Student: The target is a DUF1273 domain-containing protein from Oscillospiraceae.

Target sequence: MRTKTCFFIGHRDAPDVLCPLLSDAVERHIIEYGVTEFIVGHYGRFDAMAASAVRKAKERHPEVTLTLLIPYYPPTCDTSDYDCTYYPEGMENVPRPFAIVKANEHMIRHCSFLICYSCDYIGNTRRLVEYAKSCEKRGNLKVENLADLNAVYF

Starting binder sequence: QEPETEEELEELMEELGMDLYEAYLLWEELMNGDESGSSPIHQLSEETREALLQFFEESAEENRRAAAAAQQ

Predicted structure:
């Protein structure tokens, strides 16, 4: 069985109230789905909250790793806060304005799981989640959108 | 450098009426050579298409140089 991996996609302005939902989702993916590697970007509040949730889960699950997705060099953050970095093959040929979108599409195609938050029609996030749902229908990805679990906020 | 590149693309997108994802799809079509008659590339003037291709290639060259400098 290949290593099970989980990626995150959400709004740059995602609200802090999501933190408990992210913690629960990360725990479920570790315990119920056997995820051992979580991969996260560094572009906004959802990514920051997701990284924090994984770091807390690592205290209880020492086999779990946190990998930073790098869409282009140099990274805009201190990579020492992560166990590994990942720069997808071919990204050097992608114009920088498109690097984040292209890297996210790559992760949707190559990860086993996606935890996301999309409740508004916000350009890149909405379109990427739609792309991910099509991959889920084909059996290549399992998607959990936190907006579906959070009836309190609707 | 990145903020300047983003500003130039944003101005071009506003002029063309595209969001970022549409621009990304256009770039992929330009790189892959869309053969259908329905490609947005065929709706652009030759001058605009050439300017976009030059802009995209210059941006990719910057990215390749940065990646090469970071090689282990």

Tutor: Every structure and outcome here is a computed prediction, with no experimental check.

Student: What are S59M and Q71R together likely to do to binding?

Tutor: Likely enhance it, so this mutant becomes the running best. In the binder's third helix, Ser59 touches the target's Pro95 and hydrogen-bonds to the backbone of Arg96. Met59 gives up that bond but lies against both Pro95 and Pro97, a good match for a nonpolar chain. The binder's Arg71 only grazes the target's Tyr87, where Gln71 has no steady contact. Methionine looks the likelier contributor, but the pair doesn't separate them.

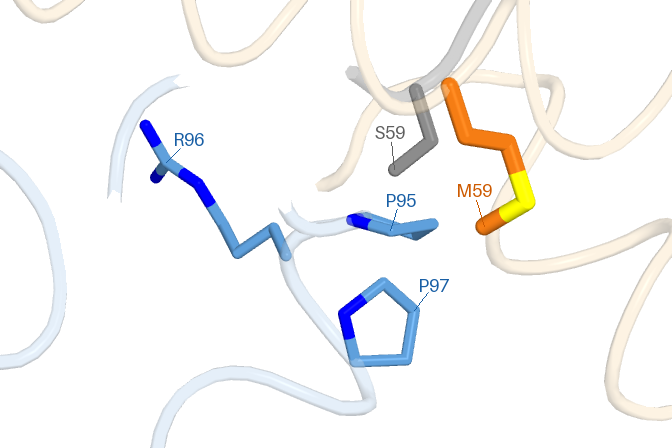
S59M beside the target's Pro95, Arg96 and Pro97, with the old side chain gray, the new one orange and target residues blue. Dashes in these pictures mark polar contacts in a single prediction; some don't hold up in repeat predictions, and the text doesn't count them.

Student: Would L9I with E22A hurt how this binder sticks to the target?

Tutor: Yes, it's predicted to hurt. Leu9, in the binder's first helix, rests on the target's Pro97 and Phe98, while Ile9 reaches only Pro97. In the second helix, Ala22 loses the salt bridge that Glu22 makes with the target's Arg127. Either loss could be responsible, and neither mutation is kept.

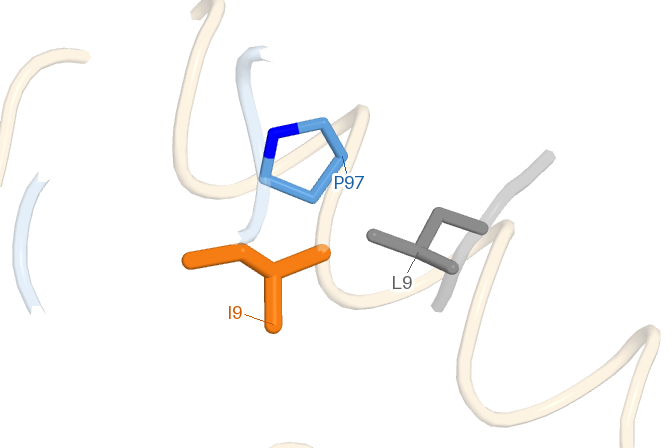
L9I near the target's Pro97, with the old binder laid onto the new pose.

Student: What does F56Y do to affinity for the target?

Tutor: Reduces it, in the prediction. Phe56, in the binder's third helix, touches the target's Phe98. Tyr56 keeps that contact and adds Pro95, though the binder's Ala60 loses Pro95. The hydroxyl may be awkward in nonpolar surroundings, but the contacts don't settle it. Phe56 stays.

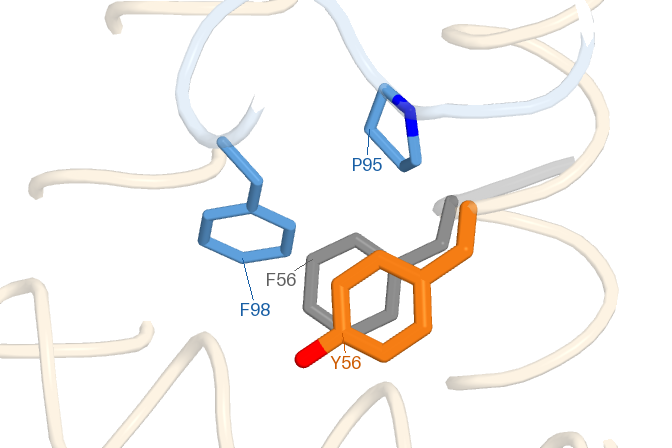
F56Y with the target's Pro95 and Phe98.

Student: Does R71L reduce binding to the target?

Tutor: No, it's predicted to increase it, and Leu71 joins the running best. Near the binder's C-terminus, Arg71 merely brushes the target's Tyr87, whereas Leu71 settles against the target's Tyr73. The binder's Asn63 also gains a hydrogen bond to the backbone of the target's Glu92. Reaching Tyr73 plausibly helps secure this end of the helix.

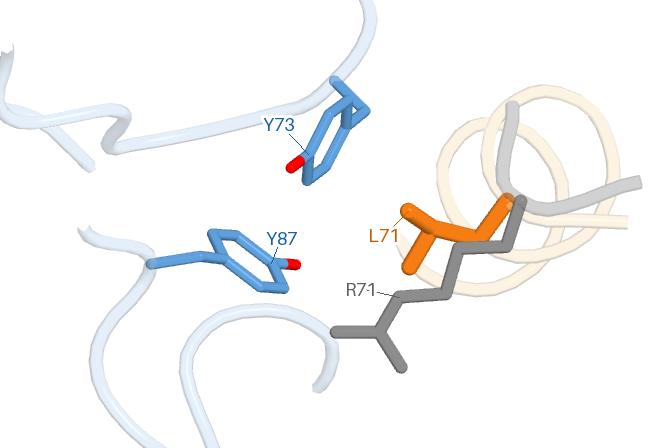
R71L with the target's Tyr73 and Tyr87.

Student: Judge the W27Y mutant: does binding drop?

Tutor: No, modelled binding holds steady. Trp27, in the binder's second helix, covers the target's Val94, Pro95 and Phe98. The smaller Tyr27 loses Val94 but keeps the other two, which seems sufficient here. With no gain, the running best keeps Trp27.

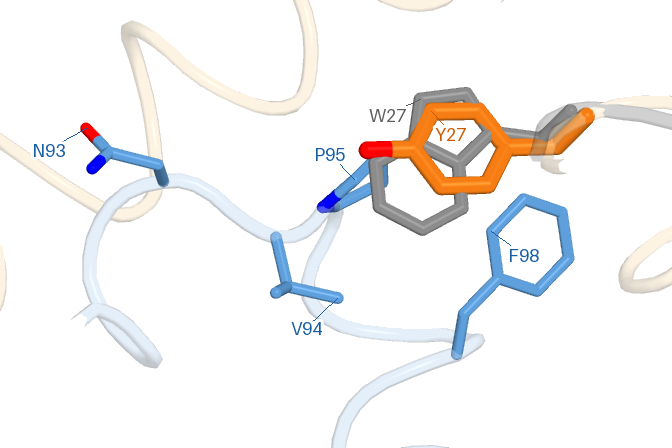
W27Y with the target's Asn93, Val94, Pro95 and Phe98.

Student: True or false: A23F would boost the binder's affinity.

Tutor: False; predicted affinity stays level. Ala23, in the binder's second helix, already touches the target's Phe98. Phe23 does too, but the binder's Leu9 loses its hold on that ring. The larger side chain may simply trade one contact for another, and Ala23 stays.

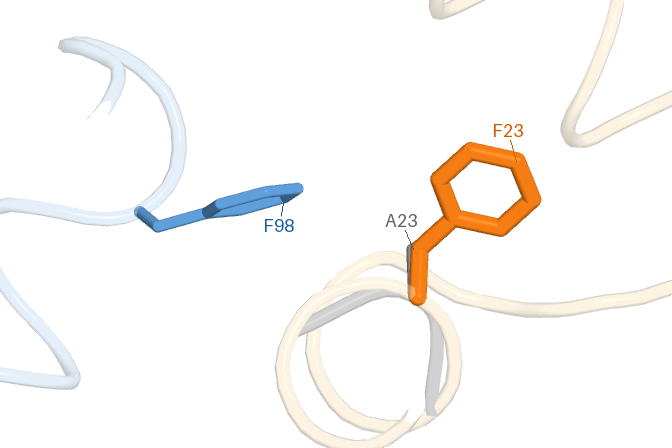
A23F beside the target's Phe98.

Student: What's L9D likely to do to binding?

Tutor: Likely diminish it. The binder's Leu9 covers the target's Pro97 and Phe98, while Asp9 hardly reaches Pro97 and leaves Phe98. The binder's Leu12 picks up both, evidently without making up the loss. A short, charged side chain is probably a poor partner for these nonpolar rings, so Leu9 remains.

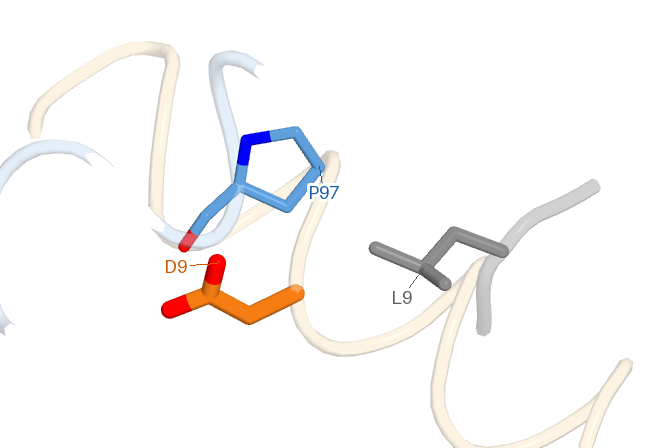
L9D near the target's Pro97, with the old binder laid onto the new pose.

Student: Would E22F hurt how the binder sticks?

Tutor: Yes, it's predicted to hurt badly. The binder's Glu22 forms a salt bridge with the target's Arg127, and Phe22 finds no lasting contact at all. Losing the charge pair while leaving a greasy ring without a target partner could explain the large drop. Glu22 stays.

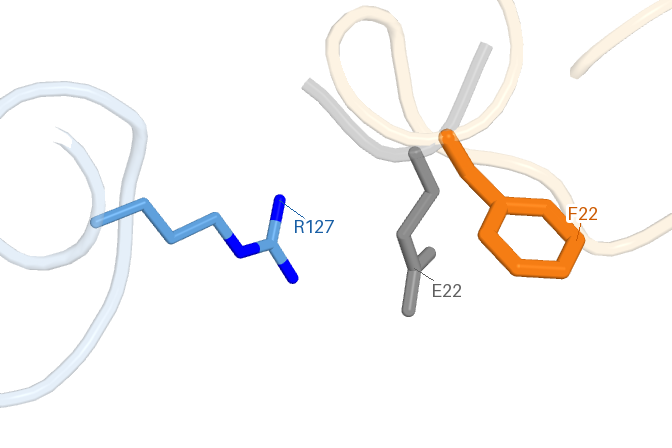
E22F near the target's Arg127.

Student: What do E6M and F56L do to affinity?

Tutor: They reduce the computed affinity, and both are set aside. In the binder's first helix, Met6 touches the target's Pro97 just as Glu6 does. The binder's Leu56 keeps the target's Phe98 and adds Pro95, while Asn63 swaps a hydrogen bond to the target's Glu92 backbone for one to Arg96. Nothing there clearly explains the loss or singles out either mutation.

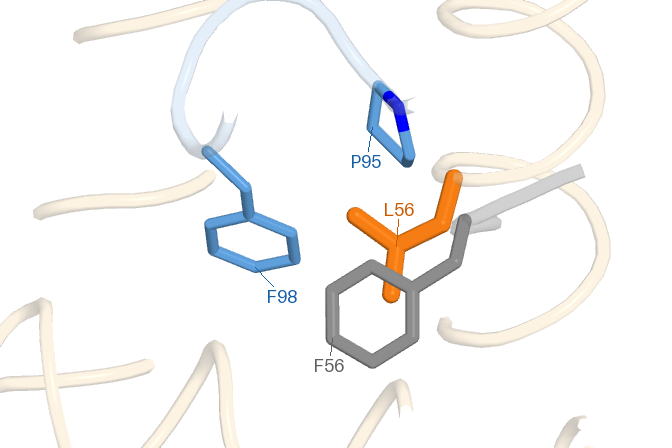
F56L with the target's Pro95 and Phe98.

Student: Does A67T reduce binding?

Tutor: No, it's predicted to increase it, and Thr67 enters the running best. In the binder's third helix, Ala67 only skims the target's Tyr73, Tyr87 and Glu92. Thr67 sits firmly against Tyr73 and Glu92, suggesting that its extra bulk fills a gap. Nearby, the binder's Ala70 gains the target's Pro74, and Asn63 gains a hydrogen bond to the target's Arg96.

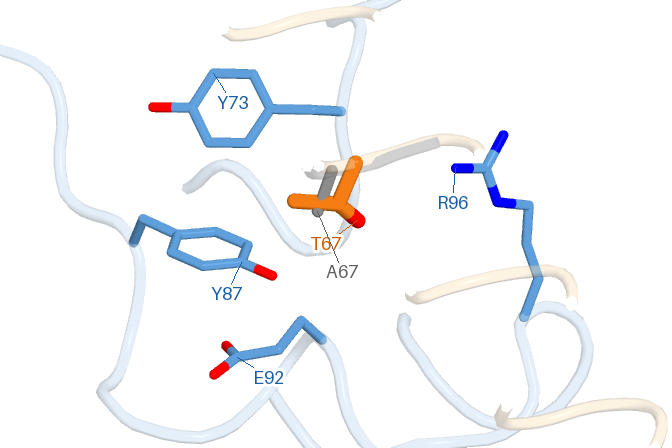
A67T with the target's Tyr73, Tyr87, Glu92 and Arg96.

Student: Judge A60Q: does binding drop?

Tutor: No, it holds steady in the prediction. The binder's Ala60 touches the target's Pro95. Gln60 keeps that, reaches the target's Asn93 and hydrogen-bonds to its backbone. The bond may only repay the cost of shedding water and fixing a flexible chain in place. Ala60 stays.

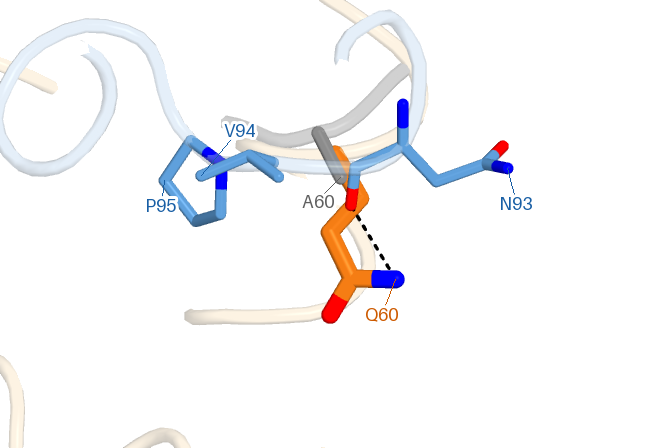
A60Q with the target's Asn93, Val94 and Pro95.

Student: True or false: E2Q with L71R would boost affinity.

Tutor: False; computed affinity stays level, and neither is kept. Position 2, in the binder's N-terminal loop, has no steady target contact as either residue. The binder's Arg71 now lies against the target's Tyr73, as Leu71 does, which it doesn't manage in the earlier design with Ala67.

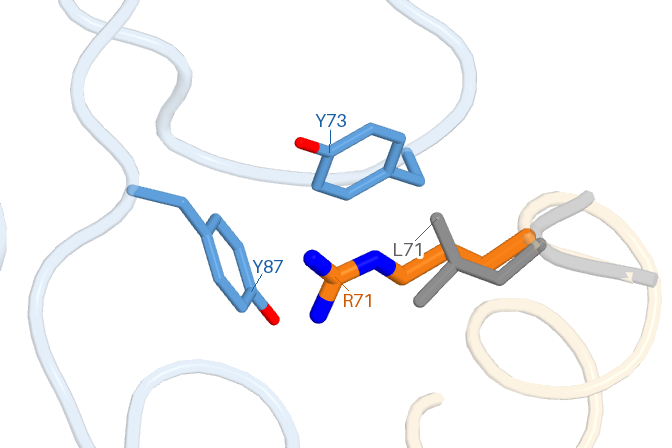
L71R, from the mutant that also carries E2Q, with the target's Tyr73 and Tyr87.

Student: What are W27Y and A60S together likely to do to binding?

Tutor: Likely diminish it sharply, so the running best stands. The binder's Tyr27 holds none of Trp27's contacts with the target's Val94, Pro95 and Phe98. The binder's Ser60 trades Pro95 for a hydrogen bond to the target's Asn93 backbone. The binder's Glu6 and Leu9 also let go, and its Tyr21 and Tyr24 pick up new partners, suggesting a shifted pose. Weakening two contacts around Pro95 at once may be too much.

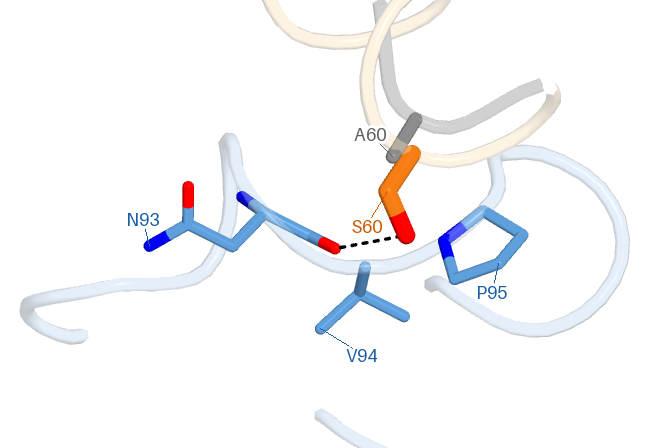
A60S, from the mutant that also carries W27Y, with the target's Asn93, Val94 and Pro95.

Student: Would L71R alone hurt how the binder sticks?

Tutor: No, likely no real effect. Both side chains at the binder's position 71 rest on the target's Tyr73, and arginine's long stem can lie against a ring much as leucine does. With Thr67 in the binder, that contact seems to matter more than which residue supplies it. Leu71 stays.

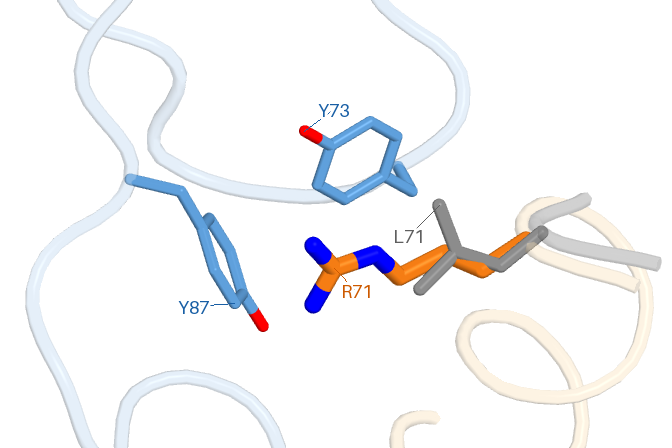
L71R with the target's Tyr73 and Tyr87.

Student: What do A23M and W27Y do to affinity?

Tutor: They leave predicted affinity alone. The binder's Met23 touches the target's Phe98, as Ala23 does. The binder's Tyr27 gives up the target's Val94 but retains Pro95 and Phe98. Those rings stay covered, which may be why little changes. Neither mutation is carried forward.

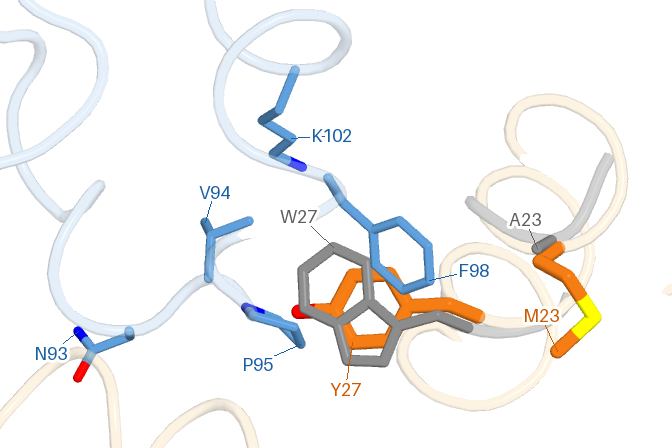
W27Y and A23M with the target's Asn93, Val94, Pro95, Phe98 and Lys102.

Student: Does A60S by itself reduce binding?

Tutor: No, modelled binding holds, and Ala60 stays. The binder's Ser60 again exchanges the target's Pro95 for a hydrogen bond to the Asn93 backbone, this time with Trp27 still covering Pro95. Since A60S and W27Y are each tolerated separately, their large joint loss seems to come from the combination.

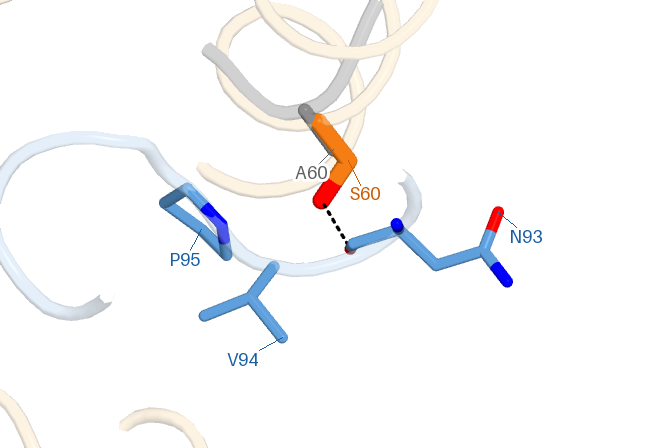
A60S with the target's Asn93, Val94 and Pro95.

Student: Judge E22P: does binding drop?

Tutor: Yes, predicted binding drops steeply. The binder's Pro22 loses Glu22's salt bridge to the target's Arg127, and the neighboring Asp19 loses its bridge to that arginine too. Proline lacks a backbone NH and may also disturb the local helix. Every mutant replacing Glu22 has fared worse, which points to the charge pair, and Glu22 is retained.

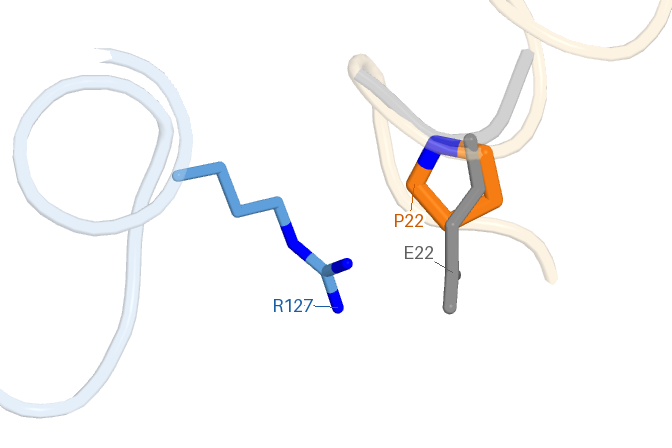
E22P near the target's Arg127.

Student: True or false: Y24W would boost affinity.

Tutor: False; predicted affinity goes down, by a lot. Tyr24, in the binder's second helix, lies across the target's Phe98, Val101, Lys102 and Glu105, and hydrogen-bonds to Glu105. Trp24 touches the same residues but lacks that bond, and the binder's Tyr21 loses its own bond to Glu105. The hydroxyls appear to matter more than ring size, so Tyr24 stays.

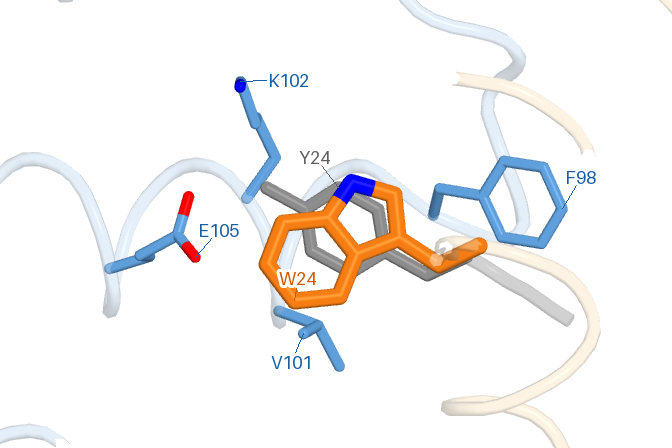
Y24W with the target's Phe98, Val101, Lys102 and Glu105.

Student: What are E2Q and W27Y likely to do to binding?

Tutor: Likely nothing. The binder's position 2 stays away from the target, and Tyr27 again keeps the target's Pro95 and Phe98 while losing Val94. A like-charge approach between the binder's Glu28 and the target's Glu105 disappears, without evident net benefit. The running best is unchanged.

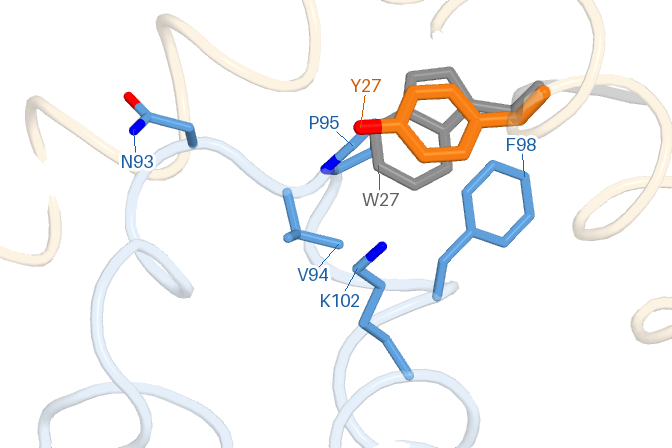
W27Y with the target's Asn93, Val94, Pro95, Phe98 and Lys102.

Student: Which design is best overall?

Tutor: The one carrying S59M, A67T and Q71L, the last by way of arginine. It is predicted to bind far better than the starting design, with a confidently modelled interface.

Final sequence: QEPETEEELEELMEELGMDLYEAYLLWEELMNGDESGSSPIHQLSEETREALLQFFEEMAEENRRATAAALQ

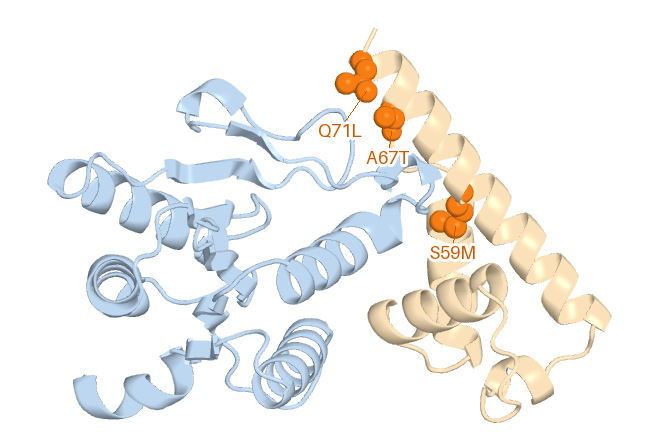
The whole final complex, with the target pale blue, the binder pale orange and side chains that differ from the start as orange spheres.

Student: What does this target want from a binder?

Tutor: The predictions favor nonpolar cover for the target's Pro95, Pro97 and Phe98, supplied by the binder's Leu9, Leu20, Trp27, Phe56 and Met59. Beside that patch, they favor tyrosines at binder positions 21 and 24 to hydrogen-bond with the target's Glu105, and acids at 19 and 22 to pair with its Arg127.

Along the binder's third helix, Asn63 and Arg64 hydrogen-bond to the target's backbone around Glu92. The target's Tyr73 is favorably met by threonine at binder position 67 and a side chain that reaches it from 71, whether leucine or arginine. Binder positions 23 and 60 tolerate larger residues without gain.

The predictions argue against giving the binder aspartate at 9, tryptophan at 24 or tyrosine at 56, against removing the acid at 22, and against combining Tyr27 with Ser60, even though each is tolerated alone.